# Designing a minibinder against a bacterial PIN domain nuclease

The binder covered a largely helical face of a bacterial PIN domain nuclease, where aromatic and aliphatic side chains lay among polar ones, bordered by loops and a short stretch of strand. The binder itself was a 94-residue miniprotein that presented a sheet to this surface. All structures and changes in binding described here were computed, not measured.

Target sequence: MIYLTDTNVLLGAVYRADARYSSVQVAVHKLWASGHELQTTFQNFAEFWNVSTRPANRNGFGNTSAQTDTSLRYIESLFPLLPDSPDVYPVWRQLVAKYKVLGVQVHDARLVAAMIAHNVKHILTFNVTDFQRYTDEGIEVVNPATV

Starting binder: MRRRRNLYRRASNKLVNTVDVTSDRGRTFTVYAMRRKVEGEEPIAKLAISLNGEMIGVYEFDPDEVDPESLRDPDRAKRVAREVLDNGFEDLIR

In silico complex, binder last:
């Protein structure tokens, strides 16, 4: 099975100071040992860079761009990208209309559209609530803490 | 040495084997031997290397350096992983 790895899992995979670090290490090892693949998207890498460089007092990690570059190279080595696909936009366009998606919710819908376009059925994320409505599209939402 | 990534093509990292390997420095690592395949490119062998339940790093081989399918043999996977650890990789971790 291929699991799409959400940004909050990428952050927990590399930053030991993140409260989710332990849970992510356990989940990644269990999924790999079972022969599953963990992949991600350009959207997730862009968000990773954003949160990594955001000041610590604003829910970021306060890293310099050089520190973030090192961390992202590490994450790139662990998680292959799902490539961009021309199928993502038409799927996303249907999703936002169908679910009446508002504001920043468009970004979660775009991630689900990438999953559908690539026939990826599982998403590994701590934001279970944000993805629950998309289970009707045939995706399964997996919390790293329950792996 | 790291290979340049092809971010426009579908890629996979499929598990071939899992072995435990003790380095010259006496630390025992769990090594996930993988076959990395990018659409339209030669497959390569890749090691994801873990110590005490923490993922430490990744080593990717040049094409034709190591046949990824040969790593299904645990003794070969251990020897290949041992060489990686003992020939400088352990110095590069963290």

Each design was made from the current lead, initially the starting binder, and compared with it.

## Design 1: L15Q/A48T

Binder L15, on the first strand, grazed target W32, A33 and G35, while A48, on the third, packed against W32. Predicted binding deteriorated after L15Q/A48T. Q15 remained peripheral and T48 still packed on W32. Added polarity may have suited this nonpolar patch poorly, though neither mutation was tested alone.

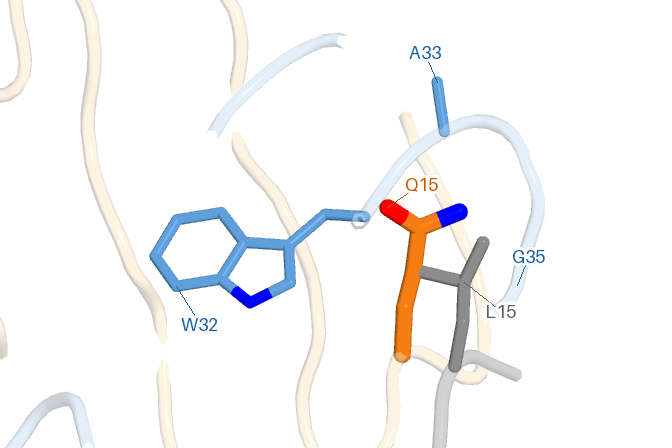
L15Q beside target W32, A33 and G35, with the old side chain gray, the new one orange and target residues blue. Dashes in these pictures mark polar contacts in a single prediction; some don't hold up in repeat predictions, and the text doesn't count them.

## Design 2: L15F/M55W

Alongside the lightly engaged L15, this design changed binder M55, on the fourth strand, which packed on target H29 and W32 and hydrogen-bonded through its backbone to Q25 and Y74. Incorporating L15F/M55W was predicted to reduce affinity. F15 packed on target W32 and A33, and W55 on W32, Y74 and L78, but binder E54 lost target Y21. The larger rings may have disturbed neighbouring contacts.

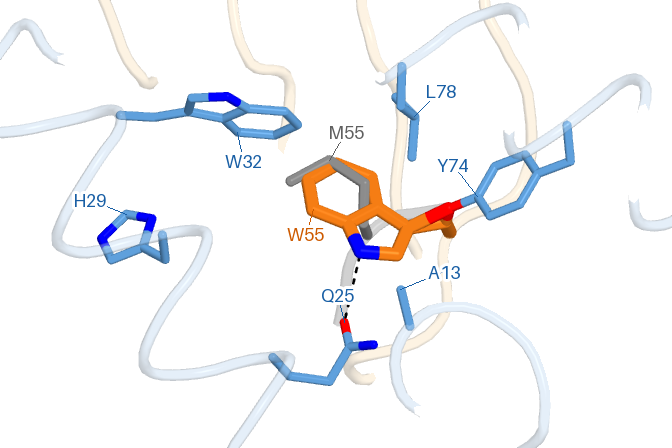
M55W among target Q25, H29, W32, Y74 and L78.

## Design 3: A48V/I56L

Binder A48 rested on target W32, and I56, on the fourth strand, only brushed Y74. With A48V/I56L, modelled binding improved over the current lead, and both mutations were kept. V48 reached target L78 as well as W32, and binder M55 gained packing on V28 and L78. L56 stayed marginal, so better filling of the hydrophobic patch by valine was a plausible, though unisolated, cause.

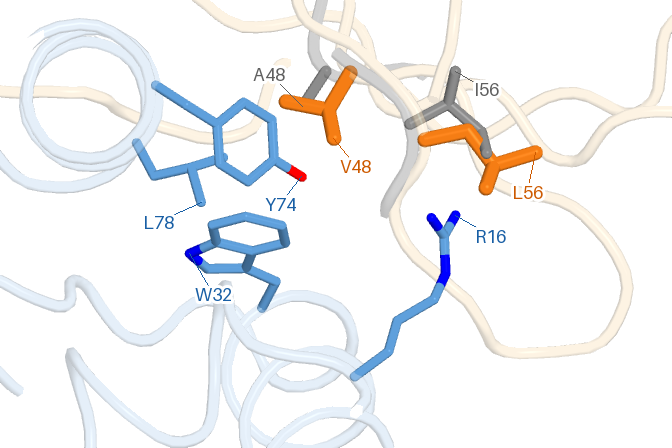
A48V/I56L with target R16, W32, Y74 and L78.

## Design 4: R5Y/L7Y

In the current lead's N-terminal loop, R5 had no stable target contact and L7 skimmed target L81. When R5Y/L7Y was introduced, predicted affinity rose, and this became the lead. Y5 packed on target F45, E76 and L81 and hydrogen-bonded to the backbone of F79 and L81, while Y7 touched only lightly. Tyrosine's combination of ring and hydroxyl probably helped settle the loop.

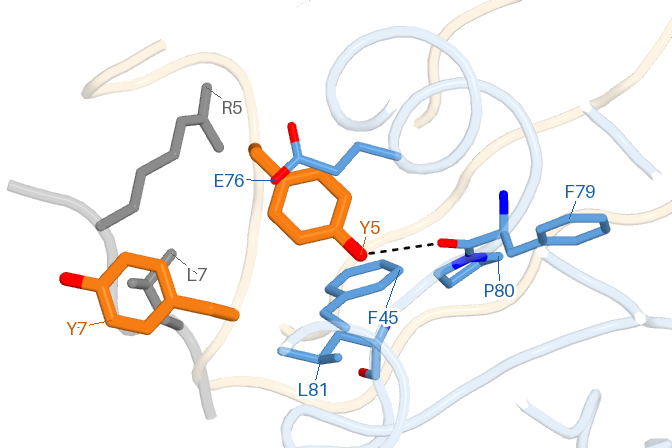
R5Y/L7Y near target F45, E76, F79, P80 and L81, with the old binder superimposed on the new pose.

## Design 5: R10A

Binder R10, in the same loop, packed on target L82, P83 and H118 and hydrogen-bonded to H118's side chain and backbone. R10A was predicted to be detrimental to binding. Alanine kept only a slight touch on P83. Arginine evidently supplied both a long packing surface and a polar tip, which a methyl group could not replace.

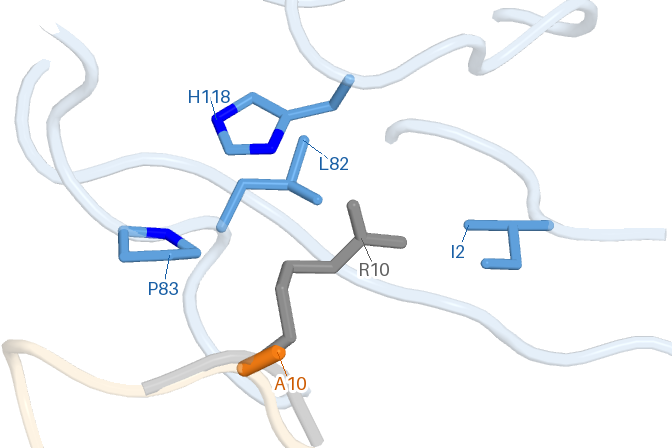
R10A facing target I2, L82, P83 and H118.

## Design 6: E54D

Binder E54, on the fourth strand, formed a salt bridge with target R16 and both hydrogen-bonded to and packed on Y21. Computed binding weakened after E54D. Aspartate retained only the Y21 packing, and binder S50 lost target H29. The charge was unchanged, so the shorter side chain probably fitted less comfortably.

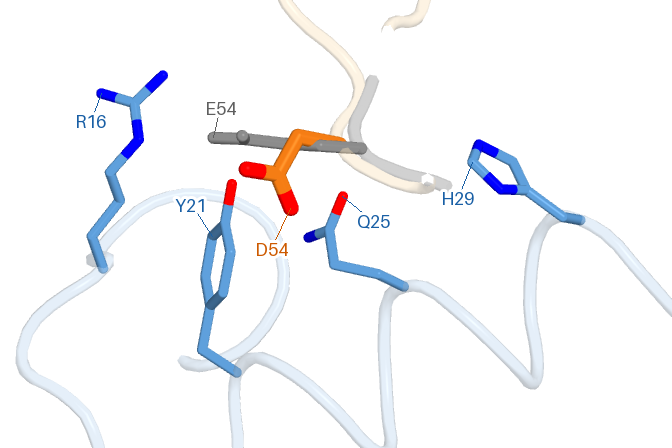
E54D with target R16, Y21, Q25 and H29.

## Design 7: M1N/K46F

Binder M1 had no lasting target contact, while K46, on the third strand, hydrogen-bonded to the backbone of target S77. Incorporating M1N/K46F left expected affinity about the same, and the lead was unchanged. N1 grazed target R73 and F46 grazed S77. Binder N13 picked up a bond to the S77 backbone, perhaps offsetting the one lost.

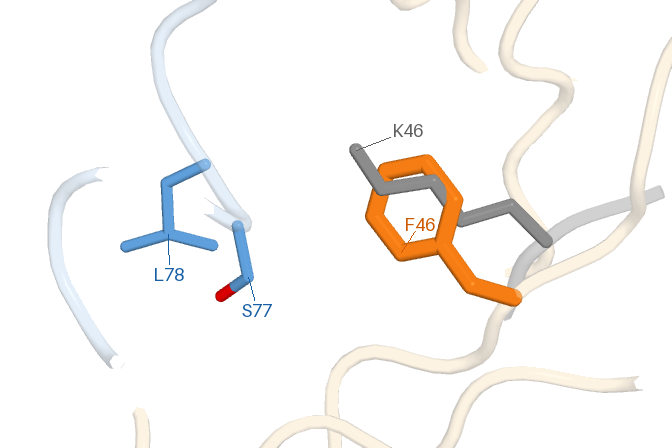
K46F next to target S77 and L78.

## Design 8: L15E/K46I

Binder L15 now packed on target A33, and K46 bonded to the S77 backbone. With L15E/K46I, predicted binding fell below the current lead. Both new residues made only glancing contact, and binder M55 lost target H29. Since design 7 had tolerated losing the lysine, a charge beside target W32 was a reasonable suspect, although isoleucine could also have contributed.

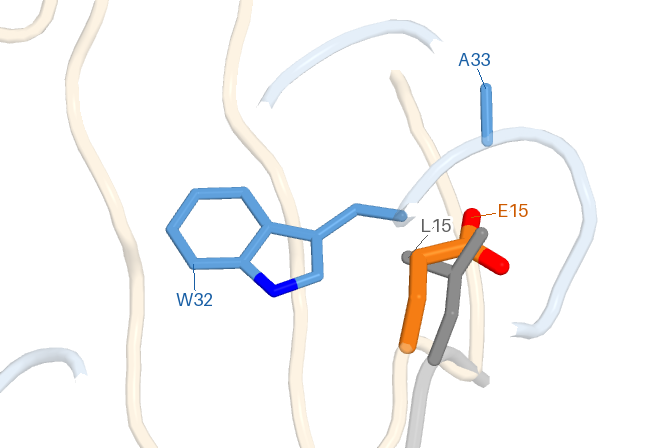
L15E beside target W32 and A33.

## Design 9: N6D/Y7F

Binder loop residues N6 and Y7 both lay lightly against target L81, with Y7 also near P83. When N6D/Y7F was introduced, modelled affinity fell. D6 made no persistent contact, while F7 packed on L81 and formed a backbone bond with target D84. Binder Y5 and R10 lost hydrogen bonds to target L81 and H118, respectively, suggesting that the loop had shifted at a net cost.

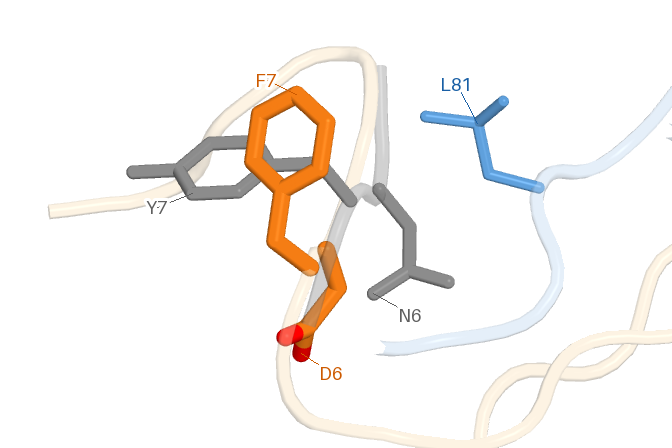
N6D/Y7F near target L81.

## Design 10: G53I/E54D

Binder G53, in the loop before the fourth strand, sat close to target Q25 and H29, while E54 engaged R16 and Y21. G53I/E54D was predicted to harm binding. I53 packed on Q25, and this time aspartate kept both the salt bridge and the Y21 bond. As in design 6, however, binder S50 lost its packing on H29. Holding those bonds with a shorter residue, or replacing a flexible glycine, may have strained the region.

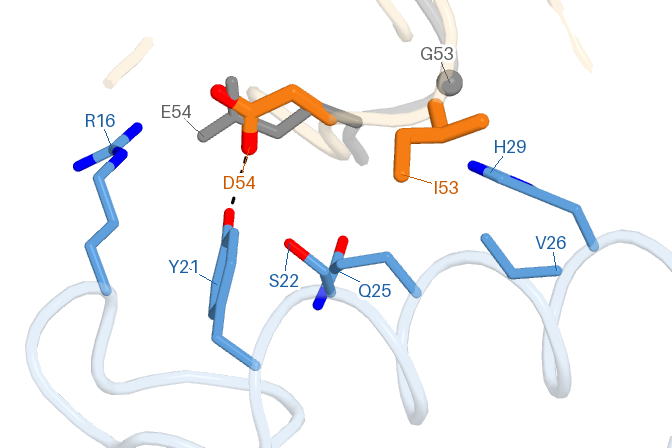
G53I/E54D with target R16, Y21, Q25 and H29.

## Design 11: S50K

Binder S50, on the third strand, packed against target H29 and hydrogen-bonded to it. Predicted binding deteriorated sharply after S50K. Lysine found no stable partner. The site apparently suited a small hydroxyl and could not use a long, charged side chain.

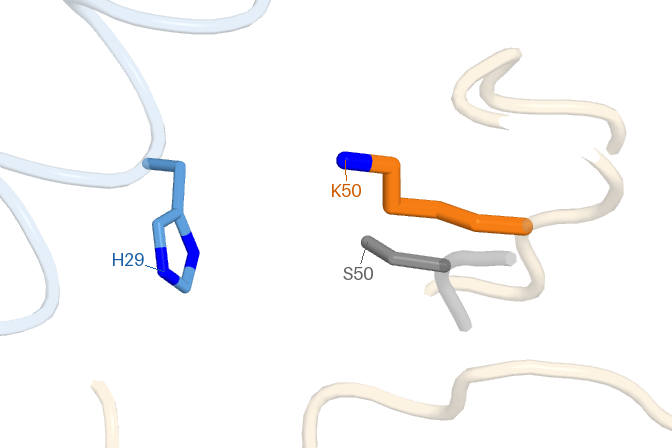
S50K opposite target H29.

## Design 12: L15S/Y32V

Binder L15 packed on target A33, and binder Y32, on the second strand, lay against target H29 and W32. Incorporating L15S/Y32V was predicted to leave affinity essentially unaltered, so the lead stayed. S15 packed on W32, V32 made little contact, and binder V48 regained target L78. Neither large side chain seemed indispensable, and position 15 could evidently accept a small polar residue in this combination.

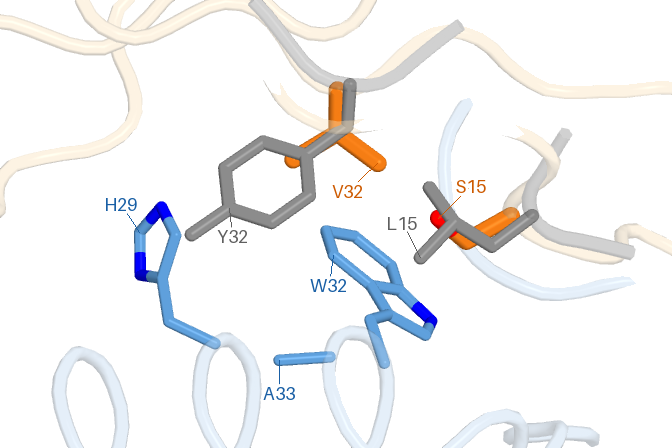
L15S/Y32V with target H29, W32 and A33.

## Design 13: N13L/V38T

Binder N13, on the first strand, packed on target P80 and bonded through its backbone to E37, whereas V38, on the second, had no steady contact. With N13L/V38T, computed binding surpassed the current lead, and both mutations were carried forward. L13 packed on target L78 and P80, and binder K14 gained a salt bridge with E37, although Y5 lost its bonds to the target backbone. T38 stayed out of contact, making leucine's hydrophobic fit the likelier explanation.

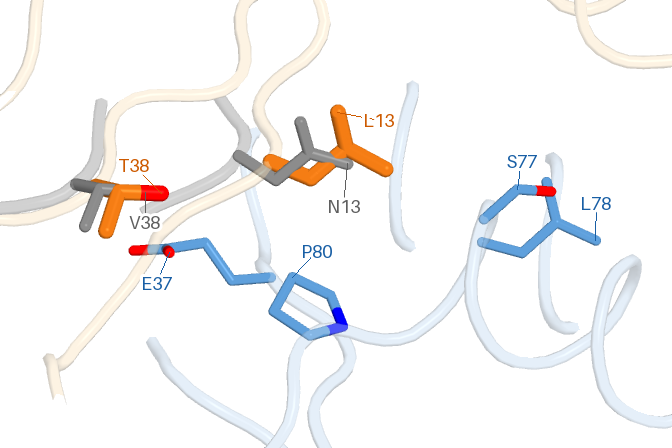
N13L/V38T with target E37, S77, L78 and P80.

## Design 14: M34I/E54Q

Binder M34, on the second strand, packed on target W32, and E54 held R16 and Y21. When M34I/E54Q was introduced, predicted affinity dropped steeply. I34 still touched W32, but neutral Q54 lost the salt bridge and the Y21 hydrogen bond. Binder V48 and M55 also lost target L78. Removing the charge probably mattered, though branching at position 34 may have shared the blame.

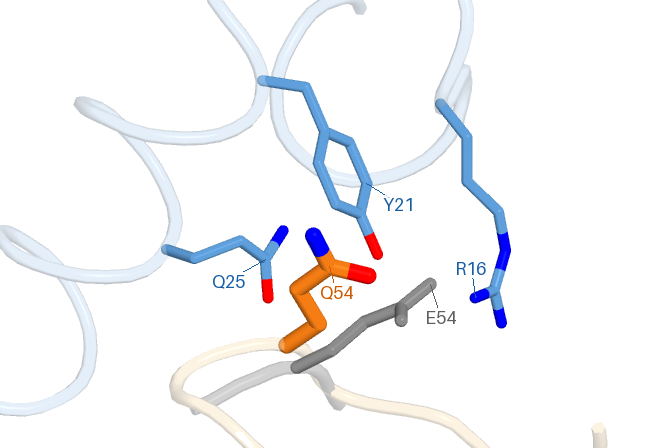
E54Q with target R16, Y21 and Q25.

## Design 15: T18I

Binder T18, on the first strand, had no consistent contact with the target. T18I was predicted to benefit binding and joined the lead. I18 packed on target A33, as did binder L15. Exchanging a hydroxyl for a nonpolar group likely extended the hydrophobic contact over this alanine.

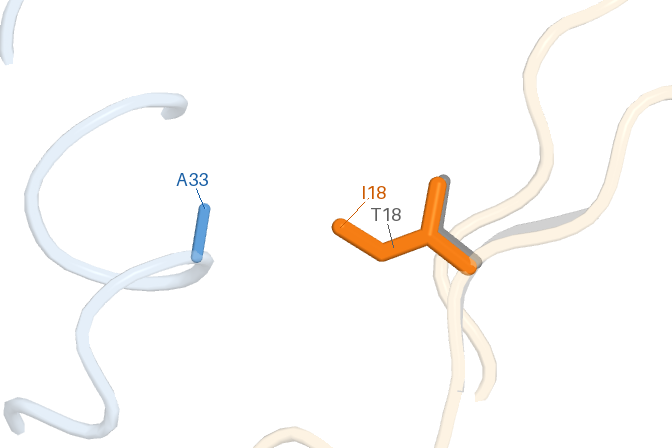
T18I beside target A33.

## Design 16: R36Y/V58H

Binder R36, on the second strand, brushed target E76 and P80, and V58, on the fourth, packed on L78. Predicted binding remained comparable after R36Y/V58H, and neither mutation was kept. Y36 packed on target S77 and P80, while H58 packed on Y74 and L78 and bonded to the Y74 backbone. These gains may have been cancelled as binder M55 lost target V28 and R94 lost V14.

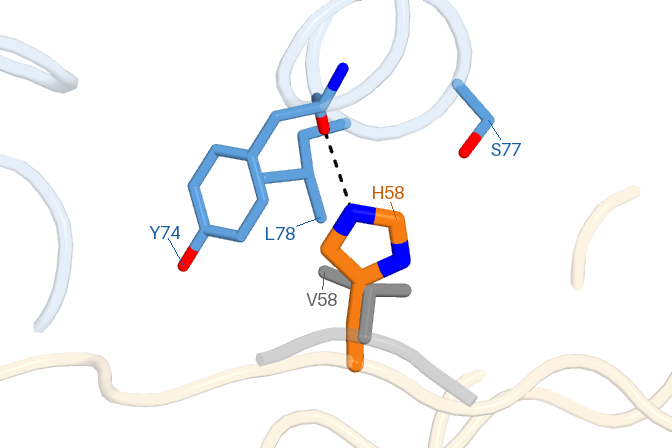
V58H among target Y74, S77 and L78.

## What the target wanted from a binder

The best binder was design 15, which carried R5Y/L7Y/N13L/T18I/V38T/A48V/I56L and was predicted to bind far better than the start.

Final binder: MRRRYNYYRRASLKLVNIVDVTSDRGRTFTVYAMRRKTEGEEPIAKLVISLNGEMLGVYEFDPDEVDPESLRDPDRAKRVAREVLDNGFEDLIR

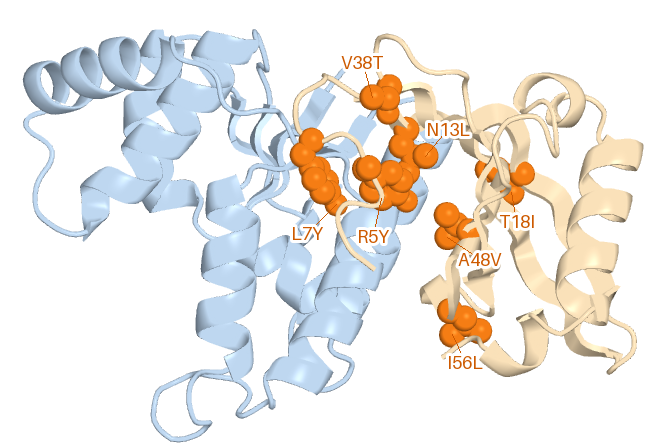
The final complex, with the target pale blue, the binder pale orange and side chains that differ from the start as orange spheres.

The predictions favored nonpolar side chains over target V28, W32, A33, L78 and P80, supplied by binder L13, I18, M34, V48 and M55. They also favored the tyrosine pair at binder positions 5 and 7, which ended up against target S77, and E76 and L81, respectively.

Around this packing, the models preferred specific polar partners: binder R10 for target H118, the small S50 for H29, and E54, with its full length and charge, for R16 and Y21. Binder positions 32, 36, 46 and 58 appeared more tolerant, at least in the pairs tried.

The changes to avoid were truncating R10, placing lysine at 50, and shortening or neutralizing E54. Designs with tryptophan at 55, threonine at 48, or glutamine, glutamate or phenylalanine at 15 also fared worse, though always alongside a second mutation. Extra contacts alone did not ensure stronger predicted binding.